# Fitting a nanobody to the helices of a Gcp-like domain

A phenylalanine near the end of a helix offers both its ring and its backbone to a binder. It belongs to a largely hydrophobic site on the target, a bacterial Gcp-like domain-containing protein. All structures and binding effects described here are predicted by computation, not measured.

Target sequence: MHLFLDSTNNTQVIIRLGDKEFVNHVDSPRNQDVFGFLLSCLAQENLKQEDITEVEVNPGPGSFTGTRIGVTIANALGFALGIPVNGQKNPVEPIYSSPPSISSQKKV

Starting nanobody: QVQLVESGGGLVQAGGSLRLSCAASGSTSNILYVGWYRQAPGKQRELVAVIAFFRGTRYADSVEGRSTISSDNAKNTVYLQLSSLKPEDTAVYYCNALSVSIDSGDGGADYWGQGTQVTVSS

In silico complex, binder last:
Amino acid sequence: MHLFLDSTNNTQVIIRLGDKEFVNHVDSPRNQDVFGFLLSCLAQENLKQEDITEVEVNPGPGSFTGTRIGVTIANALGFALGIPVNGQKNPVEPIYSSPPSISSQKKV
Amino acid sequence: QVQLVESGGGLVQAGGSLRLSCAASGSTSNILYVGWYRQAPGKQRELVAVIAFFRGTRYADSVEGRSTISSDNAKNTVYLQLSSLKPEDTAVYYCNALSVSIDSGDGGADYWGQGTQVTVSS
């Protein structure tokens, strides 16, 4: 199953699980509005994380915080499941309006 | 923040088994994954196994088939079951968690436990 995640917009979080799309309408999305929303979408569809075989994330440009949250979640899934993110083995780098801080992600 | 406490290490004969525990406390709702790493004397820290908060698992080649990572969400605890242990498995085993936090300024925060010693005698 293909997972798509877009949290680059300050007014919404978009998740697609295969052919189904879910939108969480919020102002300035936070961790719970992205990660918690993903968990609820999986639960609603009776899916497990192991059902995810491909991850796609919108790397930006967009909101500084929202983009970082989405890219971090996508990269963590790719790392933990051993699957590509945006078709690549290496972590996706977010595109910001200002320079990013160093991520604390671990490589295998 | 998140605190991690490892337990379950010790001395075991080759061919034996151990179960390591990593208890998480604090702000645990944003943990994306928990990983077990090990570091033998004079070597770099290496990944052993990782479990996504959503139960996806992955193992290093060196322990695949001889280890199982699992979680007990009610206890906020992740386990690493090691079996068919070899002297080469002797190391300090560390628990690691990656959490997503807006306040970190980098989109994620990395937490480590103190480590637990595993010693496998021949």

Numbering runs sequentially along each chain, without an antibody scheme. The phenylalanine is target F79, initially contacted by binder Y33, L47, V50 and R58. Nearby, binder L32 and F53 meet target F35, while V100 and I102 in the CDR3 loop rest against target I69. Every edit is made to the binder's current lead, which at first is the starting nanobody.

## CDR1 and CDR2 around target F79 and F35

What happens with Y33G/F54W? The modelled interaction gets much weaker, and no reliable pose emerges. Glycine removes the CDR1 ring that lies against target A76 and F79, while tryptophan adds bulk to CDR2 beside target L39 and Q49. Either lost packing or crowding could be responsible.

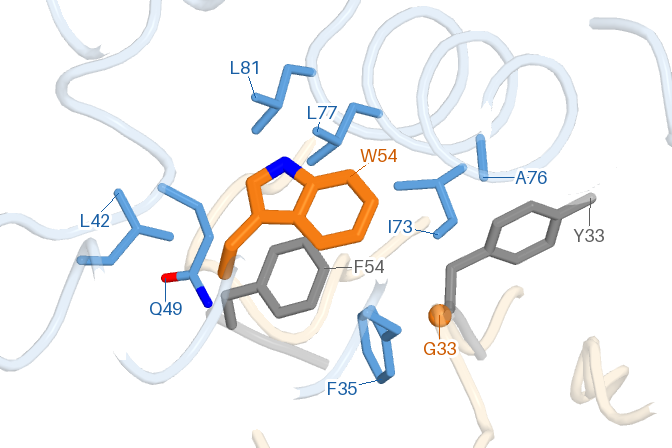
Y33G/F54W is overlaid on the earlier pose near target A76 and Q49, with old side chains gray, new ones orange and target residues blue. In every panel, a dashed line is a polar contact in that particular model; only those that persist from model to model count as bonds in the text.

How does V50Y/R58T fare in CDR2? It comes out far behind in the prediction and cannot be placed with confidence. Tyrosine may be too large for valine's spot against target F79 and A80, and threonine is probably too short to make arginine's hydrogen bond to the F79 backbone.

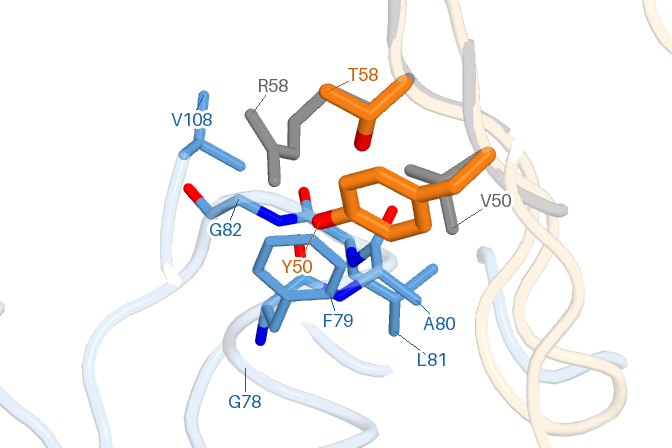
V50Y/R58T is overlaid on the earlier pose beside target F79 and A80.

What about L32Q/F53W? This variant scores about level with the current lead and is not kept. It adopts a different pose, in which Q32 retains target F35 but gives up T72, I73 and A76, and W53 loses phenylalanine's hold on target F35 and L39. These losses do not explain the tie.

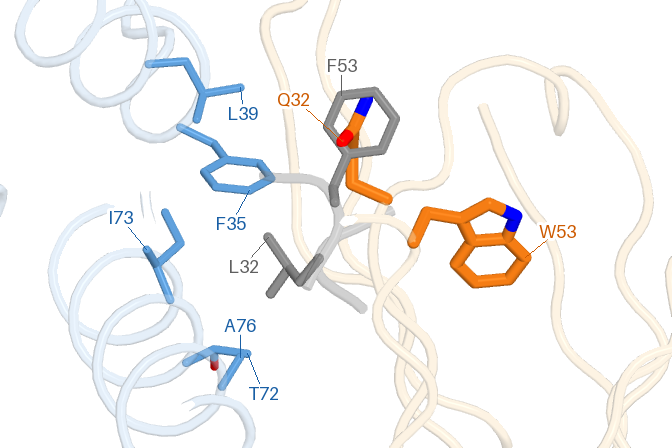
L32Q/F53W is shown with target F35, L39, I73 and A76.

What does R58F do alone? It scores far below the current lead, with no dependable pose. A phenyl ring cannot donate a hydrogen bond to the target F79 backbone, which suggests that arginine's long, polar side chain helps anchor this edge.

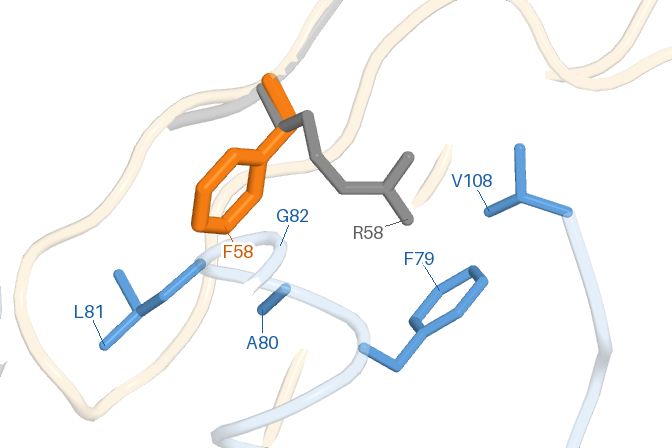
R58F is overlaid on the earlier pose near target F79 and G82.

And R58L/G107E? The modelled interaction is much weaker, and the pose is uncertain. Leucine also lacks a side-chain donor, while glutamate enlarges a CDR3 position that only grazes target R68 and T72. Losing arginine may be enough, though the second edit could contribute.

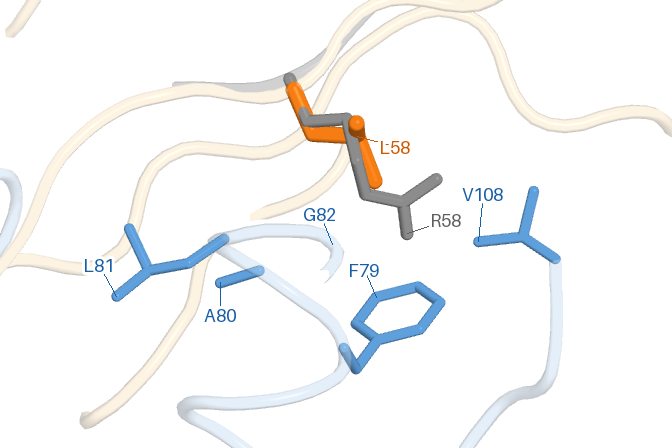
R58L is overlaid on the earlier pose near target F79 and A80.

## The CDR2 tip and neighbouring loops

Where does F54Y/G105P land? It comes out ahead in the prediction and becomes the current lead. Y54 keeps target Q49 but leaves L39, and P105 in CDR3 trades glycine's faint contact with target R68 for packing against the target's I102. Proline may also stiffen the loop, but neither edit can be credited alone.

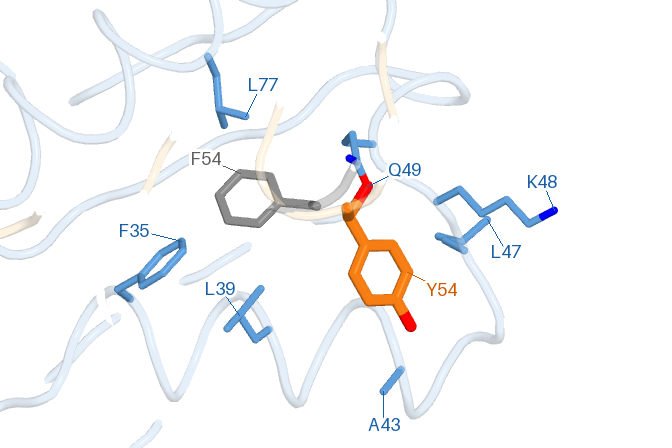
F54Y is shown among target L39, L47 and Q49.

What follows from N30I/F53Y? The variant scores far below the current lead. The pose changes, position 30 loses its light touch on target F35, and the ring at 53 moves from target F35, L39 and L77 to A76 and F79. A hydroxyl may be unwelcome in the original oily pocket, though its effect is not isolated.

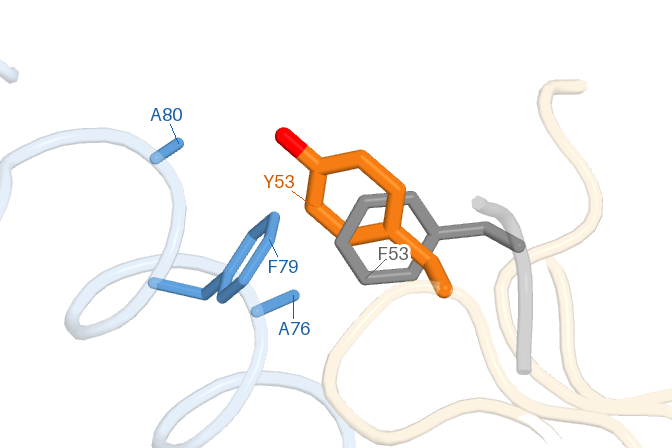
F53Y is shown by target A76 and F79, with the old binder laid onto the new pose.

How does L98F, at the base of CDR3, behave? The modelled interaction gets stronger, and the edit is carried forward. Leucine scarcely reaches target A76, whereas phenylalanine packs against both T72 and A76; binder V50 also gains contact with target F79. The small side chains on this helix face plausibly leave room for a ring.

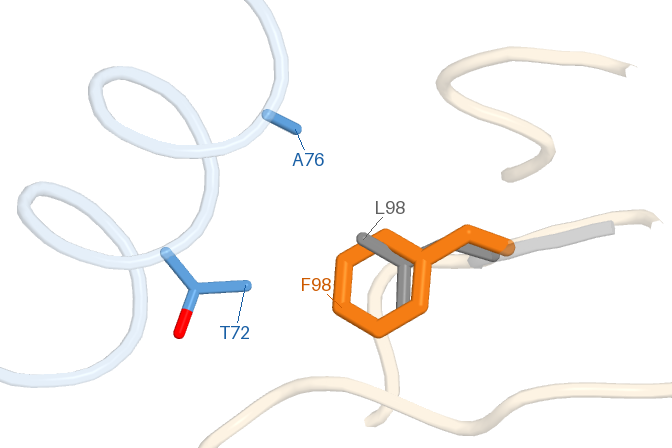
L98F is shown against target T72 and A76.

Does the isomer swap I31L in CDR1 matter? It falls far behind in the prediction. Both residues merely brush target F35, so local contacts do not explain the drop. Elsewhere, binder V50 loses target F79, F53 loses target L42 and binder I102 gains target I69, perhaps because altered branching reshapes the loops.

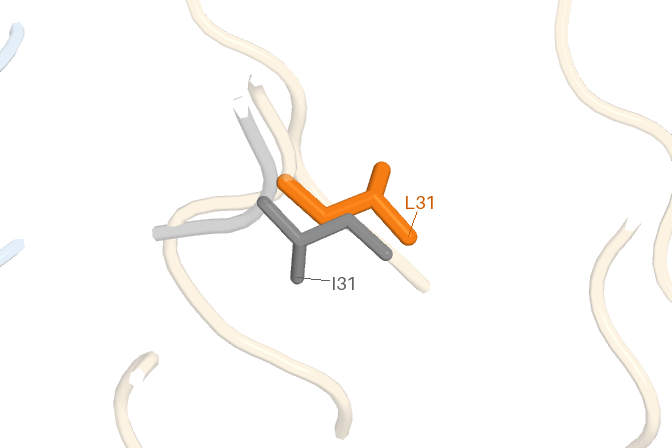
I31L is shown with no target residue close enough to draw.

What comes of Y54E/G108S? It scores below the current lead. Tyrosine here packs against target L42, L47 and Q49 and makes a backbone hydrogen bond to Q49. Glutamate keeps only the Q49 packing, although binder A52 picks up a backbone bond there. Position 108 skims target T72 either way. A charge beside two leucines is a possible cost.

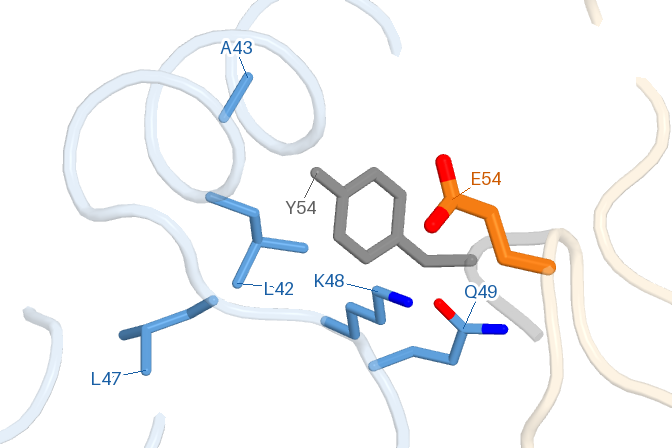
Y54E is shown beside target L42, L47 and Q49.

## CDR3 along target T72

What is the effect of D106N, which removes a negative charge? The modelled interaction gets weaker. The backbone hydrogen bond to target T72 survives, but binder V50 loses target F79, and F53 loses target L42 and L77. The effect may therefore be indirect, through the seating of CDR2.

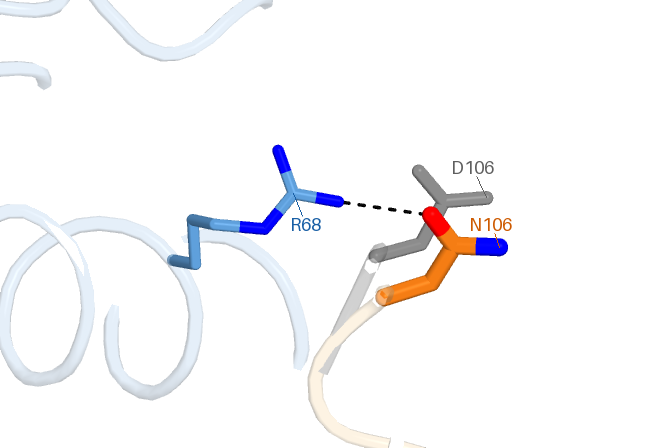
D106N is shown near target R68.

How does N30D/F98P compare? It comes out far behind in the prediction. D30 has no stable contact, and P98 hardly reaches target T72, where the ring covers T72 and A76. The pose shifts: binder L32 loses target F35, and Y33 and V50 lose target A80, despite new packing by Y33 and A52. Proline may both leave a gap and distort the base of CDR3.

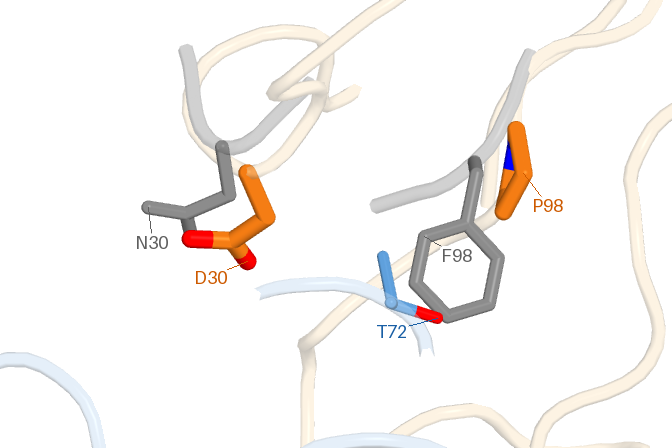
N30D/F98P is shown with target T72, the old binder laid onto the new pose.

## The hydrophobic patch beneath CDR1 and CDR2

What happens when Y54S/R55G shrinks the CDR2 tip? The variant scores above the current lead and replaces it. S54 gives up tyrosine's packing and backbone bond for faint contacts with target L47, I52, L77 and L81. G55 drops arginine's slight contact with target Q49 and E50, and binder V50 loses target F79. Contacts do not explain the gain; a smaller, more flexible turn might settle with less strain.

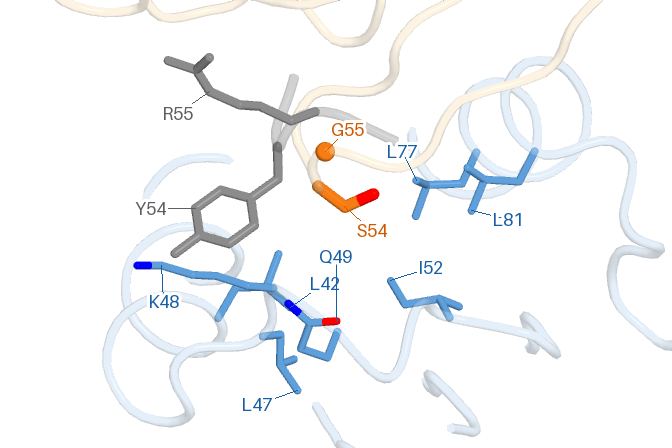
Y54S/R55G is shown among target L47, Q49, I52 and L81.

Where does L32S/S104Q leave the design? The modelled interaction gets much weaker, with no trustworthy pose. Serine is poorly suited to replace leucine against target F35, I73 and A76. Binder S104 bonds to target R68 through its backbone, which glutamine could in principle preserve, so suspicion falls more on L32S.

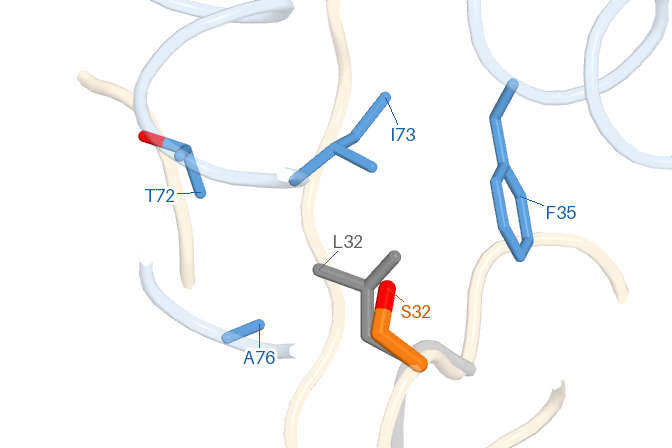
L32S is overlaid on the earlier pose by target F35, I73 and A76.

And L32T/S54M? It comes out behind in the prediction. T32 keeps target F35 and A76 but loses I73, while M54 packs against target Q49, I52 and L81. Leucine's reach may be missed, or methionine may burden the turn; extra contacts do not guarantee a gain.

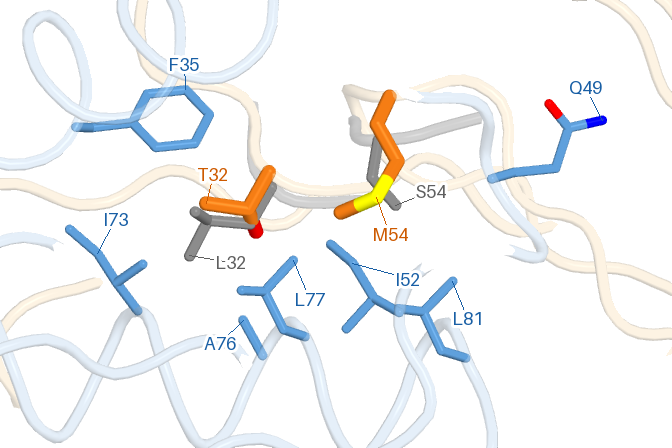
L32T/S54M is shown with target F35, I52, I73 and L81.

## Both ends of the helix, at target R68 and A80

What does V50Y/I102K bring? It scores far below the current lead, and the binder cannot be reliably placed. Tyrosine may crowd target A80. Binder I102 packs against target I69 and makes a backbone bond to R68, so lysine would also put one positive charge near another.

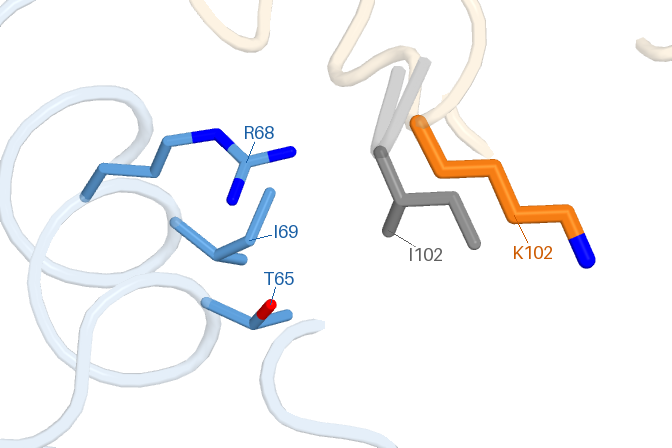
I102K is overlaid on the earlier pose near target T65, R68 and I69.

How does D106V/A109Y turn out? The prediction is essentially unchanged, and the current lead stays. V106 preserves the backbone bond to target T72, and Y109 only grazes target K107, where alanine has no stable contact. In this pairing, a charge at 106 appears dispensable.

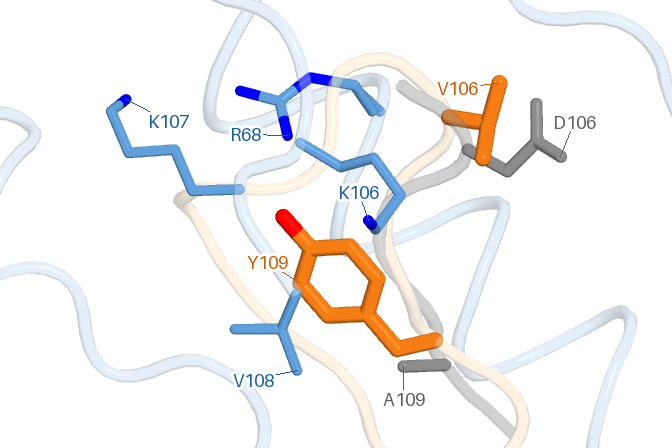
D106V/A109Y is shown with target R68 and K107.

What does V50W do by itself? The modelled interaction becomes far weaker, with no convincing pose. Valine sits directly against target A80, probably leaving too little room for an indole. Crowding would also fit both variants containing V50Y.

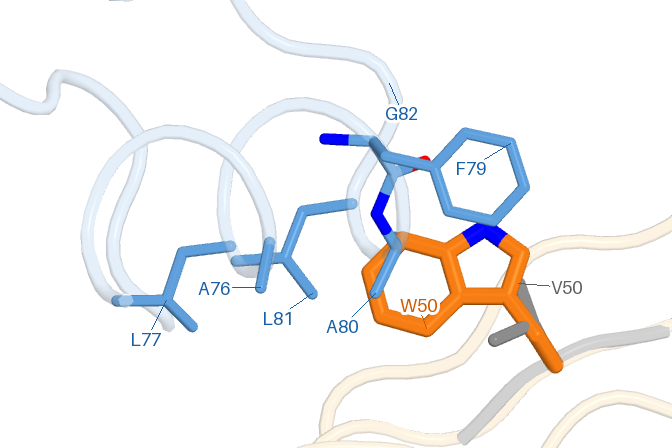
V50W is overlaid on the earlier pose beside target A76, F79 and A80.

## The whole interface

The best design carries F54S/R55G/L98F/G105P. It comes out far ahead of the start in the prediction, with a confidently modelled interface.

Final sequence: QVQLVESGGGLVQAGGSLRLSCAASGSTSNILYVGWYRQAPGKQRELVAVIAFSGGTRYADSVEGRSTISSDNAKNTVYLQLSSLKPEDTAVYYCNAFSVSIDSPDGGADYWGQGTQVTVSS

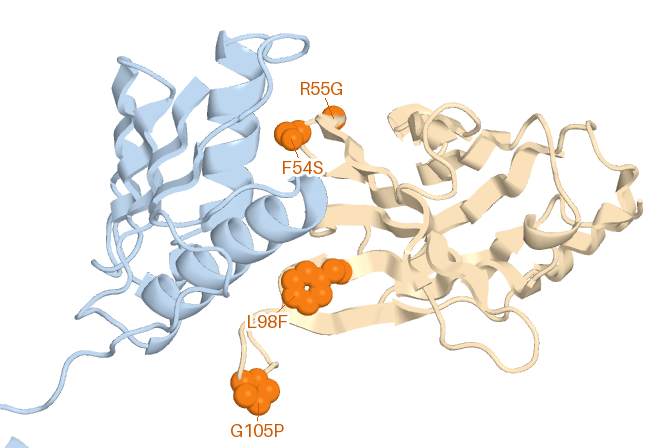
The final complex shows the target in pale blue, the binder in pale orange and side chains that differ from the start as orange spheres.

The predictions favor hydrophobic side chains sized to the target's helices. Binder L32 covers target F35, I73 and A76, and F53 sits among target F35, L38, L39, L42 and L77. Y33 lies over target A76, F79 and A80, while V100 meets target F35, I69 and I73. A ring at binder 98, against target T72 and A76, is the one gain traced to a single edit.

Around this core, they favor a compact V50 and an arginine at 58 that reaches the target F79 backbone. In CDR3, the backbones of binder I102 and S104 bond to target R68, and that of D106 to target T72. The small S54/G55 tip and P105 are supported only through paired edits.

The clearest things to avoid are large aromatics at binder 50 and replacing R58. Paired edits also caution against short polar residues at 32, glycine at 33, tyrosine at 53, proline at 98 and lysine at 102. Even conservative swaps need checking, since I31L and D106N both weaken the modelled interaction while their own contacts stay the same.